# Designing a minibinder against a bacterial CBS domain-containing protein

This site on a bacterial CBS domain-containing protein poses a mixed chemical problem. Its helices expose leucine, isoleucine, methionine and valine side chains, while the rim and a neighbouring loop carry charged and polar groups. A binder has to cover the greasy surface without stranding those groups away from water or a partner.

Target sequence: MLVEKVMRTNVTTIKPYATLKEALQLMKERQLKALVVDKNSPSDAYGIITNTQILRAILAEEGDIELINVYDVYKKPAFSVSAKIDVKFAAKTMIEHNIKRVVVTDNNELKGILSLTDLTHYLMGLVE

Starting binder: GEEIIELVFMMFEALIKNSKDEDAKSRLQEIYDAITGMSPEEAQQSAPQILPQLKEFLEAQPD

Folding the sequences together gives this model.
């Protein structure tokens, strides 16, 4: 089964210039724990920002979430996979590197997001 | 069915190999040994009980 069958295609993105408050508000609104961070240019890489990364940044810097930007905190480059690979290879890589979420791209263009939680839910739905 | 079970086997193997928690590793190994000892049909019938446990271990991974 290919990554494209399991991946979420309605990906929520955020600008790197957004504040952490905007990121947290968007995560809350969409019930998400992570957002894909837009590229700065066509040759650039996507990033990813999680609620855990935001929490660490706040605790470490005693910072105001209205004054810290997504680009100060995010992981870039985001770990990425092709939509056309077998999902088991993506899942194995994610487990081996302690990565819960990867960006799905084709020719460096965003196609979706794959999470271990979404994969598990997909599998549970197939066996019920 | 068989594709799902192969994926589940691989995920348990990867978790066992990469776990640093000896209690978790032991629990993972017990589940893995049980499911690899099943026929494909038995493993498929057990998937509803196995998958929630796999989810728990995957969620224990850090972000």
């Amino acid at each position: 089964m290919l990554v494209e069958k399991v991946m979420r295609t309605n990906v929520t993105t955020i600008k790197p210039y957004a504040t952490l408050k905007e990121a947290l508000q968007l995560m809350k609104e969409r019930q998400l724990k992570a957002l894909v961070v837009d590229k700065n240019s066509p040759s650039d890489a996507y990033g990813i920002i999680t609620n855990t990364q935001i929490l660490r940044a706040i605790l470490a810097e005693e910072g105001d979430i209205e004054l810290i930007n997504v680009y100060d905190v995010y992981k870039k480059p985001a770990f990425s996979v092709s939509a056309k690979i077998d999902v088991k290879f993506a899942a194995k890589t994610m487990i081996e590197h302690n990565i819960k979420r990867v960006v799905v791209t084709d020719n460096n263009e965003l196609k979706g997001i794959l999470s271990l939680t979404d994969l598990t839910h997909y599998l549970m739905g197939l066996v019920e | 069915g068989e594709e799902i079970i192969e994926l589940v086997f691989m995920m348990f193997e990867a978790l066992i190999k990469n776990s640093k928690d000896e209690d978790a590793k032991s629990r993972l190994q017990e589940i893995y040994d049980a499911i690899t000892g099943m026929s494909p049909e038995e493993a498929q019938q057990s998937a509803p009980q196995i998958l929630p446990q796999l989810k728990e271990f995957l969620e224990a991974q850090p972000d």

Nothing here is measured: all structures and outcomes are computed predictions.

The binder lays helices 1 and 3 across target I95, L116, L119, L123 and V127, and its C-terminal tail reaches target K100 and R101. Each variant mutates the binder, starting from the best design so far, and is carried forward only if it improves on it.

Variant 1. After E59->Y, the binder is predicted to lose affinity relative to the starting design. Binder E59, at the end of helix 3, makes a backbone hydrogen bond with target K100. An acid may suit this basic neighbourhood better than an aromatic ring, but the variant cannot be placed reliably, so its contacts are unknown.

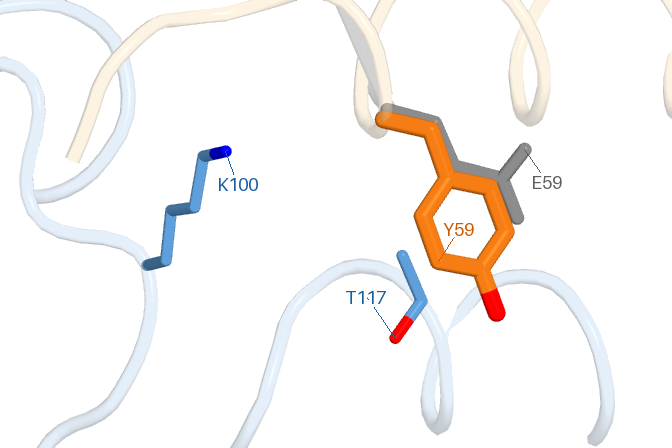
E59->Y near target K100 and T117, with the old side chain gray, the new one orange and target residues blue. Throughout, dashed lines are the polar contacts of just the one model drawn; the text counts only contacts that most of the models share.

Variant 2. As for E3->K + A14->M + L51->E, predicted binding suffers badly. Originally, binder E3 hydrogen-bonds to the backbone of target M1, binder A14 meets target I95, and binder L51 nestles among target L123, M124 and V127. No dependable arrangement emerges afterward. Burying a charge at position 51 is a plausible cause, though it is not tested alone.

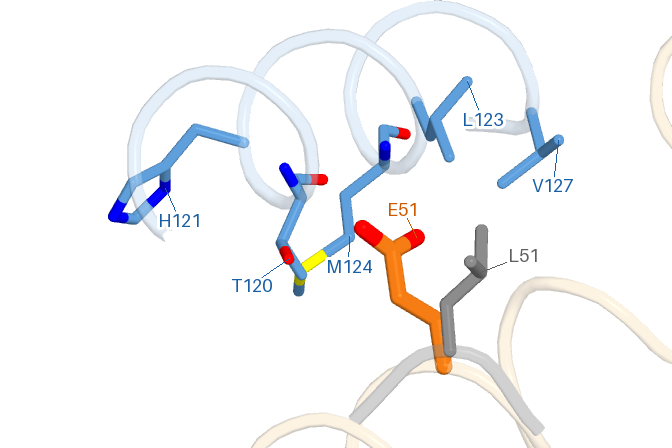
L51->E laid onto the earlier pose, near target L123, M124 and V127.

Variant 3. With K55->Q, the binder likely ranks above the starting design. In helix 3, the lysine rests against target T120, whereas glutamine reaches both T120 and M124. A neutral amide may sit more comfortably than a charge at the edge of the hydrophobic patch. The mutation is kept.

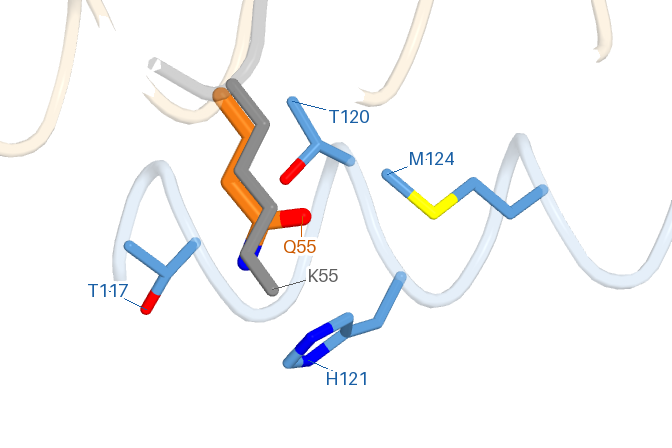
K55->Q beside target T120, H121 and M124.

Variant 4. The predicted effect of Q61->I on affinity is beneficial. This tail position retains its backbone hydrogen bond with target K100 and now also lies against target N98 and K100, while binder E59 gains a hydrogen bond to target T117. The branched hydrocarbon probably helps seat the tail on the target loop. The mutation is carried forward.

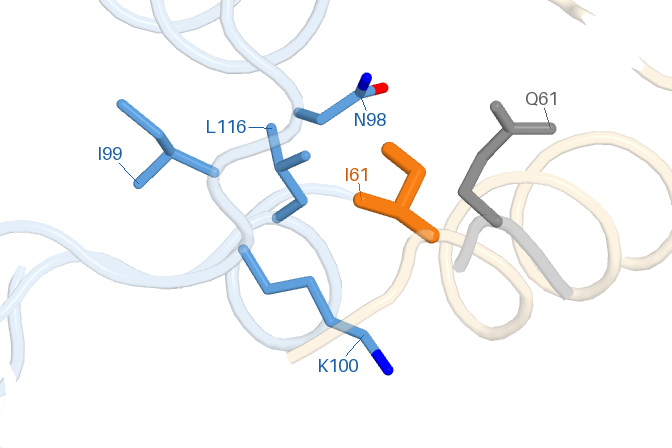
Q61->I beside target N98, I99 and K100.

Variant 5. After I4->M + M11->F + A47->V, the binder is expected to show a large loss in affinity. Binder F11 adds target A91 and L123 to its neighbours, but binder M4 gives up target L123 and L126, and binder V47 only grazes target V127. The ring may disturb the fit of the helices, although the three effects cannot be separated.

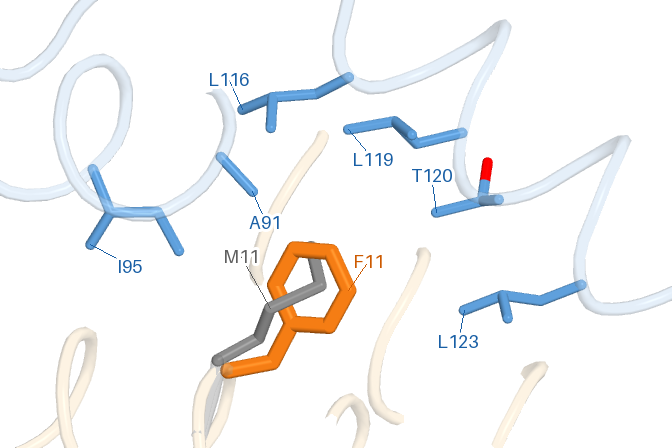
M11->F among target A91, I95, L119 and L123.

Variant 6. In the case of L15->F + Q55->T, modelled binding suffers greatly. Binder position 15 touches target I95 either way. Binder Q55, however, contacts target T120 and M124 and by now hydrogen-bonds to H121, while threonine scarcely reaches T120. Its shorter reach is a reasonable explanation, though the bulky phenylalanine may contribute.

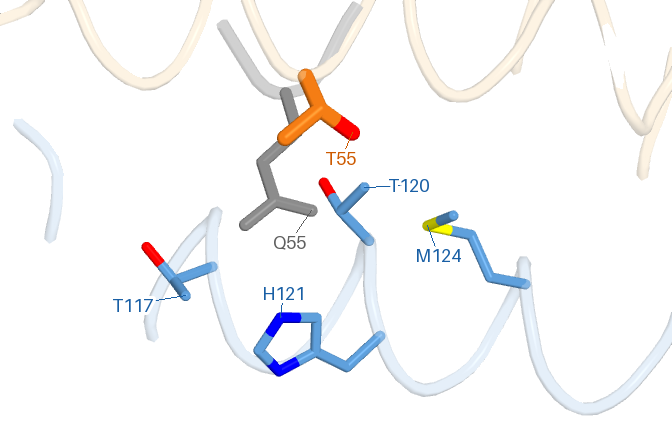
Q55->T beside target T120, H121 and M124.

Variant 7. With I61->T, the binder likely ranks below the best design so far. Threonine preserves the backbone hydrogen bond and contact with target K100 but loses target N98. Both side chains branch at the beta carbon, so isoleucine's larger nonpolar surface seems to be what helps.

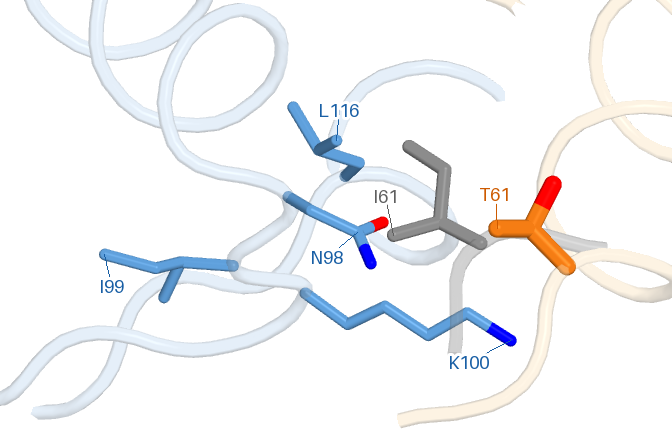
I61->T beside target N98, I99 and K100.

Variant 8. The computed effect of L58->G on affinity is severely detrimental. Binder L58 bridges target I95 and L116 from helix 3, whereas glycine only brushes target K100 and L116. Removing the side chain probably leaves a hydrophobic cavity, and glycine's flexibility may also loosen the helix.

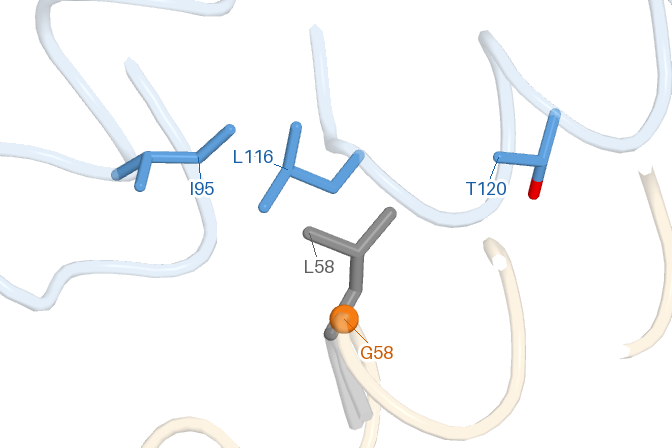
L58->G near target I95, L116 and T120.

Variant 9. After I4->L + L15->F + E59->V, predicted affinity falls far below that of the best design so far. Binder L4 retains target L123 but loses L126 and V127, and binder F15 still meets target I95. Binder V59 lacks the glutamate's hydrogen bonds with target K100 and T117. Both ends of the interface give up contacts, so no single mutation can be blamed.

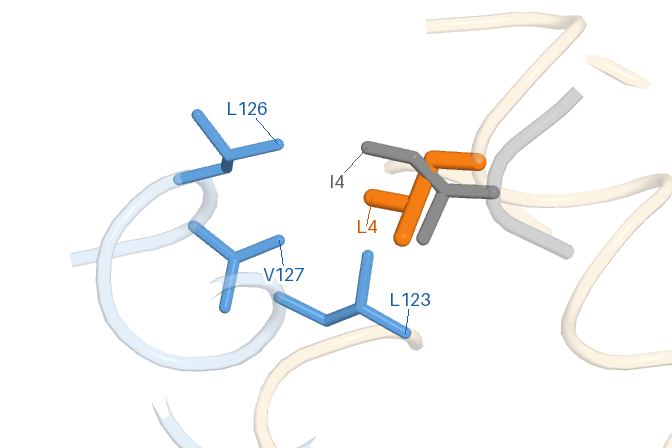
I4->L near target L123, L126 and V127.

Variant 10. As for P48->T, predicted binding is essentially unaffected. The proline in helix 3 leans on target V127, and threonine makes only glancing contact, which suggests that this peripheral interaction contributes little. Proline stays.

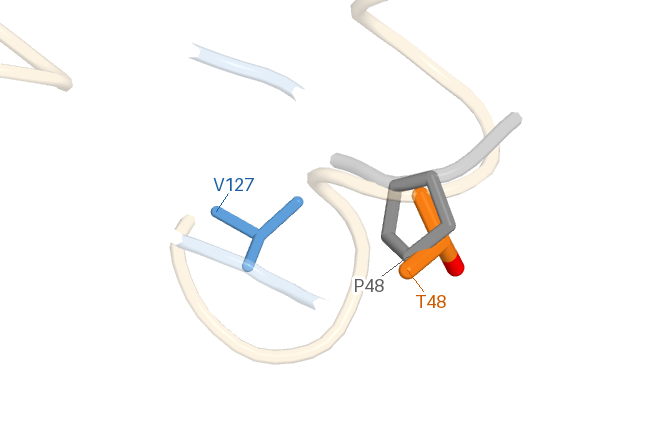
P48->T beside target V127.

Variant 11. With A14->Q + N18->S, the binder likely ranks above the best design so far. In helix 1, binder Q14 keeps alanine's contact with target I95 and extends to K92, while binder S18 largely withdraws from target E96. Glutamine's length and polar tip may suit this boundary between greasy and charged surface, but either mutation could be responsible. Both are kept.

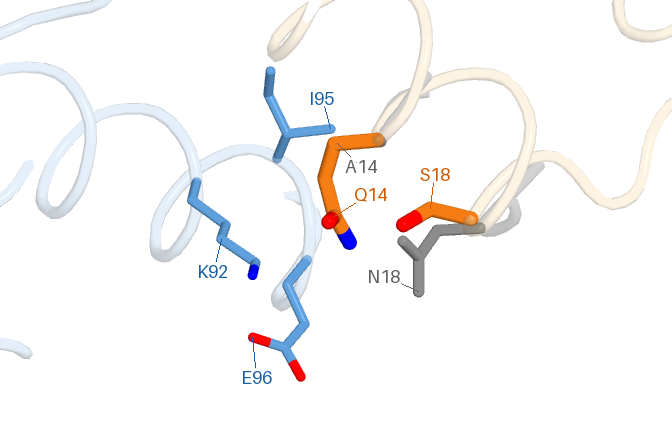
A14->Q + N18->S near target K92, I95 and E96.

Variant 12. The expected effect of P62->L on affinity is strongly detrimental. Leucine keeps the tail's contact with target N98 and adds L116, yet binder I61 loses target I99 and binder M11 loses target A91. Proline's rigid ring may hold the tail in a shape worth more than the added contact.

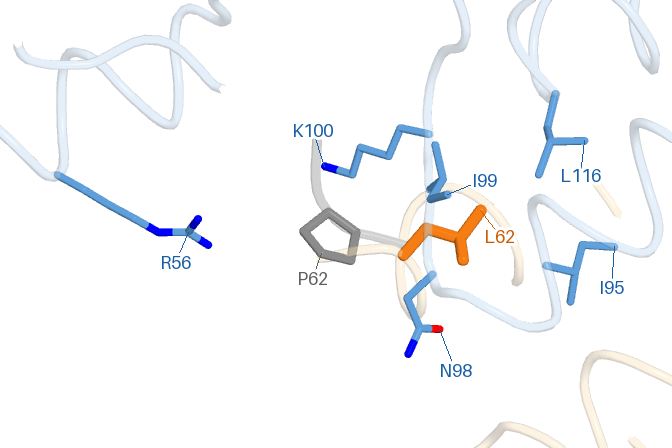
P62->L near target N98, I99 and L116.

Variant 13. After P48->D + D63->Q, the binder is predicted to lose much affinity. Position 48 gives up its faint contact with target V127. At the binder's terminus, Q63 hydrogen-bonds to target T50 and touches K100, but the salt bridge to target R101 disappears. Losing that charge pair, or placing an acid near hydrophobic surface, could explain the drop.

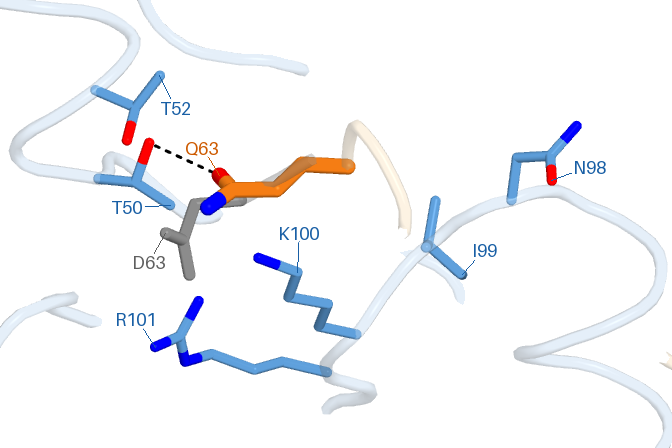
D63->Q near target T50, K100 and R101, with the old binder laid onto the new pose.

Variant 14. In the case of P62->L + D63->K, computed binding suffers heavily. Binder L62 contacts target N98 and K100, while binder K63 trades the salt bridge with target R101 for fleeting contacts with target K75, N98 and K100. Charge reversal is probably unwelcome here, but P62->L alone already produces a large predicted loss.

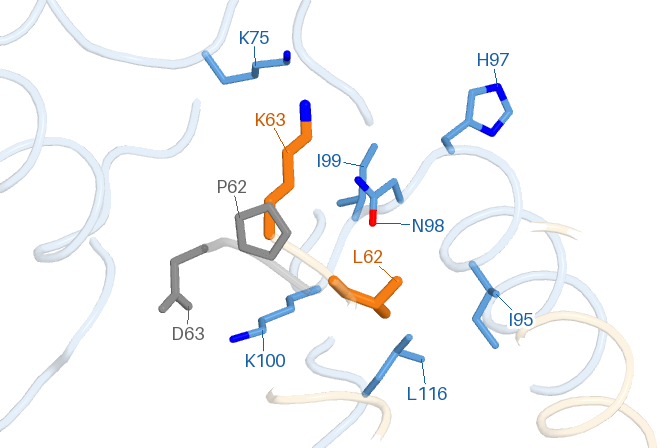
P62->L + D63->K near target K75, N98 and K100, with the old binder laid onto the new pose.

Variant 15. With I4->V + S18->Y + L51->I, the binder likely ranks above the best design so far. Binder V4 and I51 keep their predecessors' hydrophobic partners around target L123 and V127, and binder Y18 restores firm contact with target E96. Binder Q55 loses target H121 and M124, so those contacts appear dispensable. The gain may come from the tyrosine or from subtly better aliphatic fit. All three mutations are carried forward.

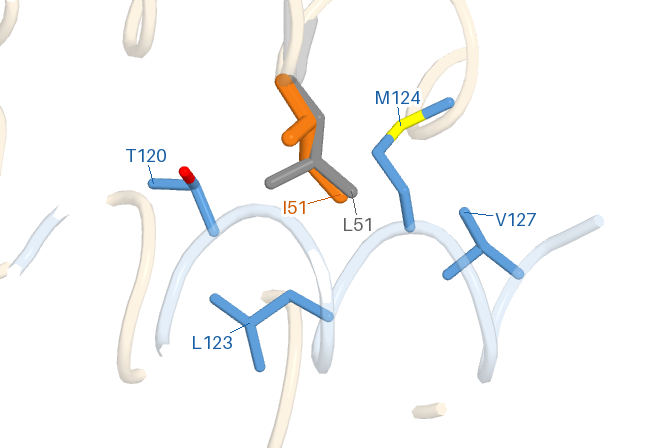
L51->I among target L123, M124 and V127.

Variant 16. The predicted effect of A47->Y on affinity is detrimental. Either side chain meets target V127, but with tyrosine, binder P48 loses that same partner and binder Q55 loses a hydrogen bond to target T120. The large ring may nudge helix 3 out of position.

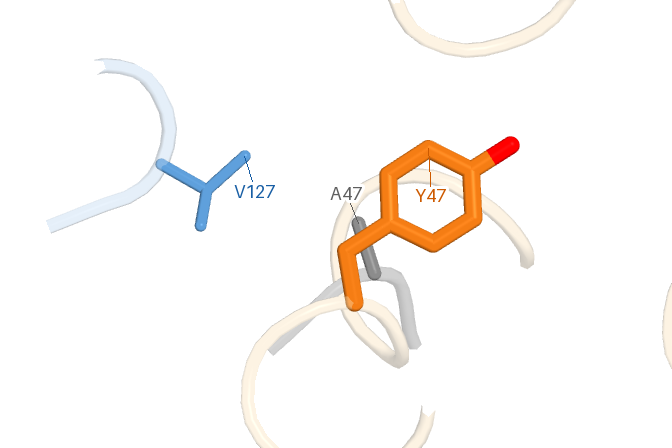
A47->Y beside target V127.

Variant 17. After D63->W, the binder is expected to show a steep loss in affinity. Aspartate touches target K33, makes a backbone hydrogen bond with T50 and pairs with R101. Tryptophan instead lies across target N98, I99, K100 and L116, and binder E59 loses its backbone bond to target K100. Broad aromatic contact apparently cannot replace the tail's polar anchoring.

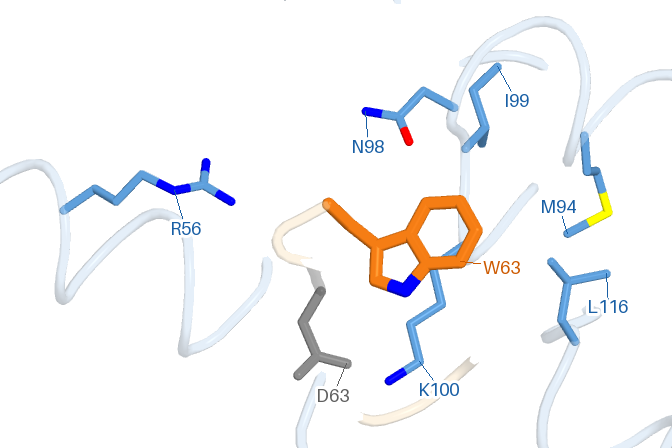
D63->W near target N98, I99, K100 and L116, with the old binder laid onto the new pose.

Variant 18. As for L7->A + Q14->L + L15->K, predicted binding suffers sharply. Beforehand, binder L7 contacts target K88 and L123, binder Q14 meets target K92 and I95, and binder L15 also covers I95. The variant has no trustworthy bound structure. Trimming one leucine and replacing another with a charge plausibly spoils the hydrophobic face of helix 1.

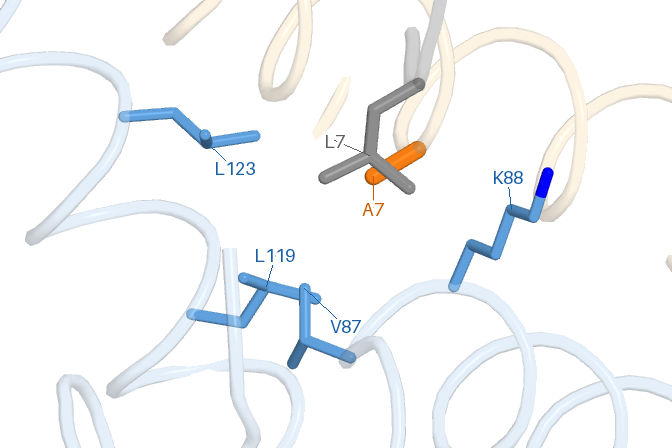
L7->A laid onto the earlier pose, near target K88, L119 and L123.

The best design overall is variant 15, which carries I4->V + A14->Q + N18->Y + L51->I + K55->Q + Q61->I and is predicted to bind far better than the start.

Final binder: GEEVIELVFMMFEQLIKYSKDEDAKSRLQEIYDAITGMSPEEAQQSAPQIIPQLQEFLEAIPD

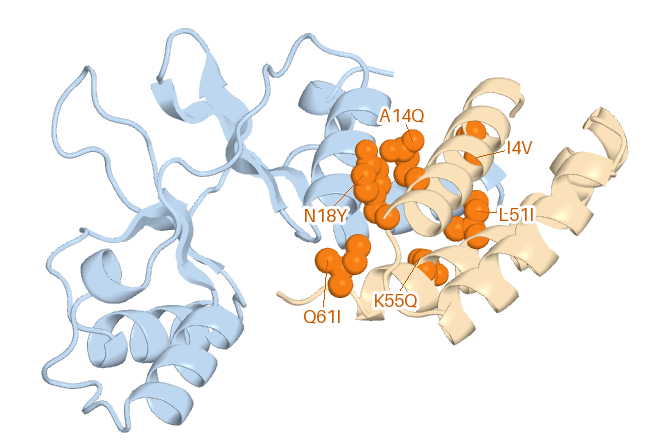
The final complex, with the target pale blue, the binder pale orange and side chains that differ from the start as orange spheres.

The predictions favor a binder with moderately sized nonpolar side chains over the target's helices. Binder V4, L7 and I51 gather around target L123, while binder M11, L15 and L58 surround target I95; L58 has the most direct support. At the rim they favor small alanine over tyrosine at binder position 47 and neutral glutamine at 55. Binder Q14 and Y18 also suit the rim, though each arrives with other mutations.

Along the target loop from N98 to R101, the predictions favor a binder with glutamate at 59, hydrophobic isoleucine at 61, rigid proline at 62 and an acid at 63 to pair with target R101. They disfavor removing the side chain at 58, exchanging the proline for leucine, or putting aromatic rings in place of either acid. Less certainly, since the evidence comes from combined mutations, they also disfavor charges or phenylalanines on the binder's hydrophobic face.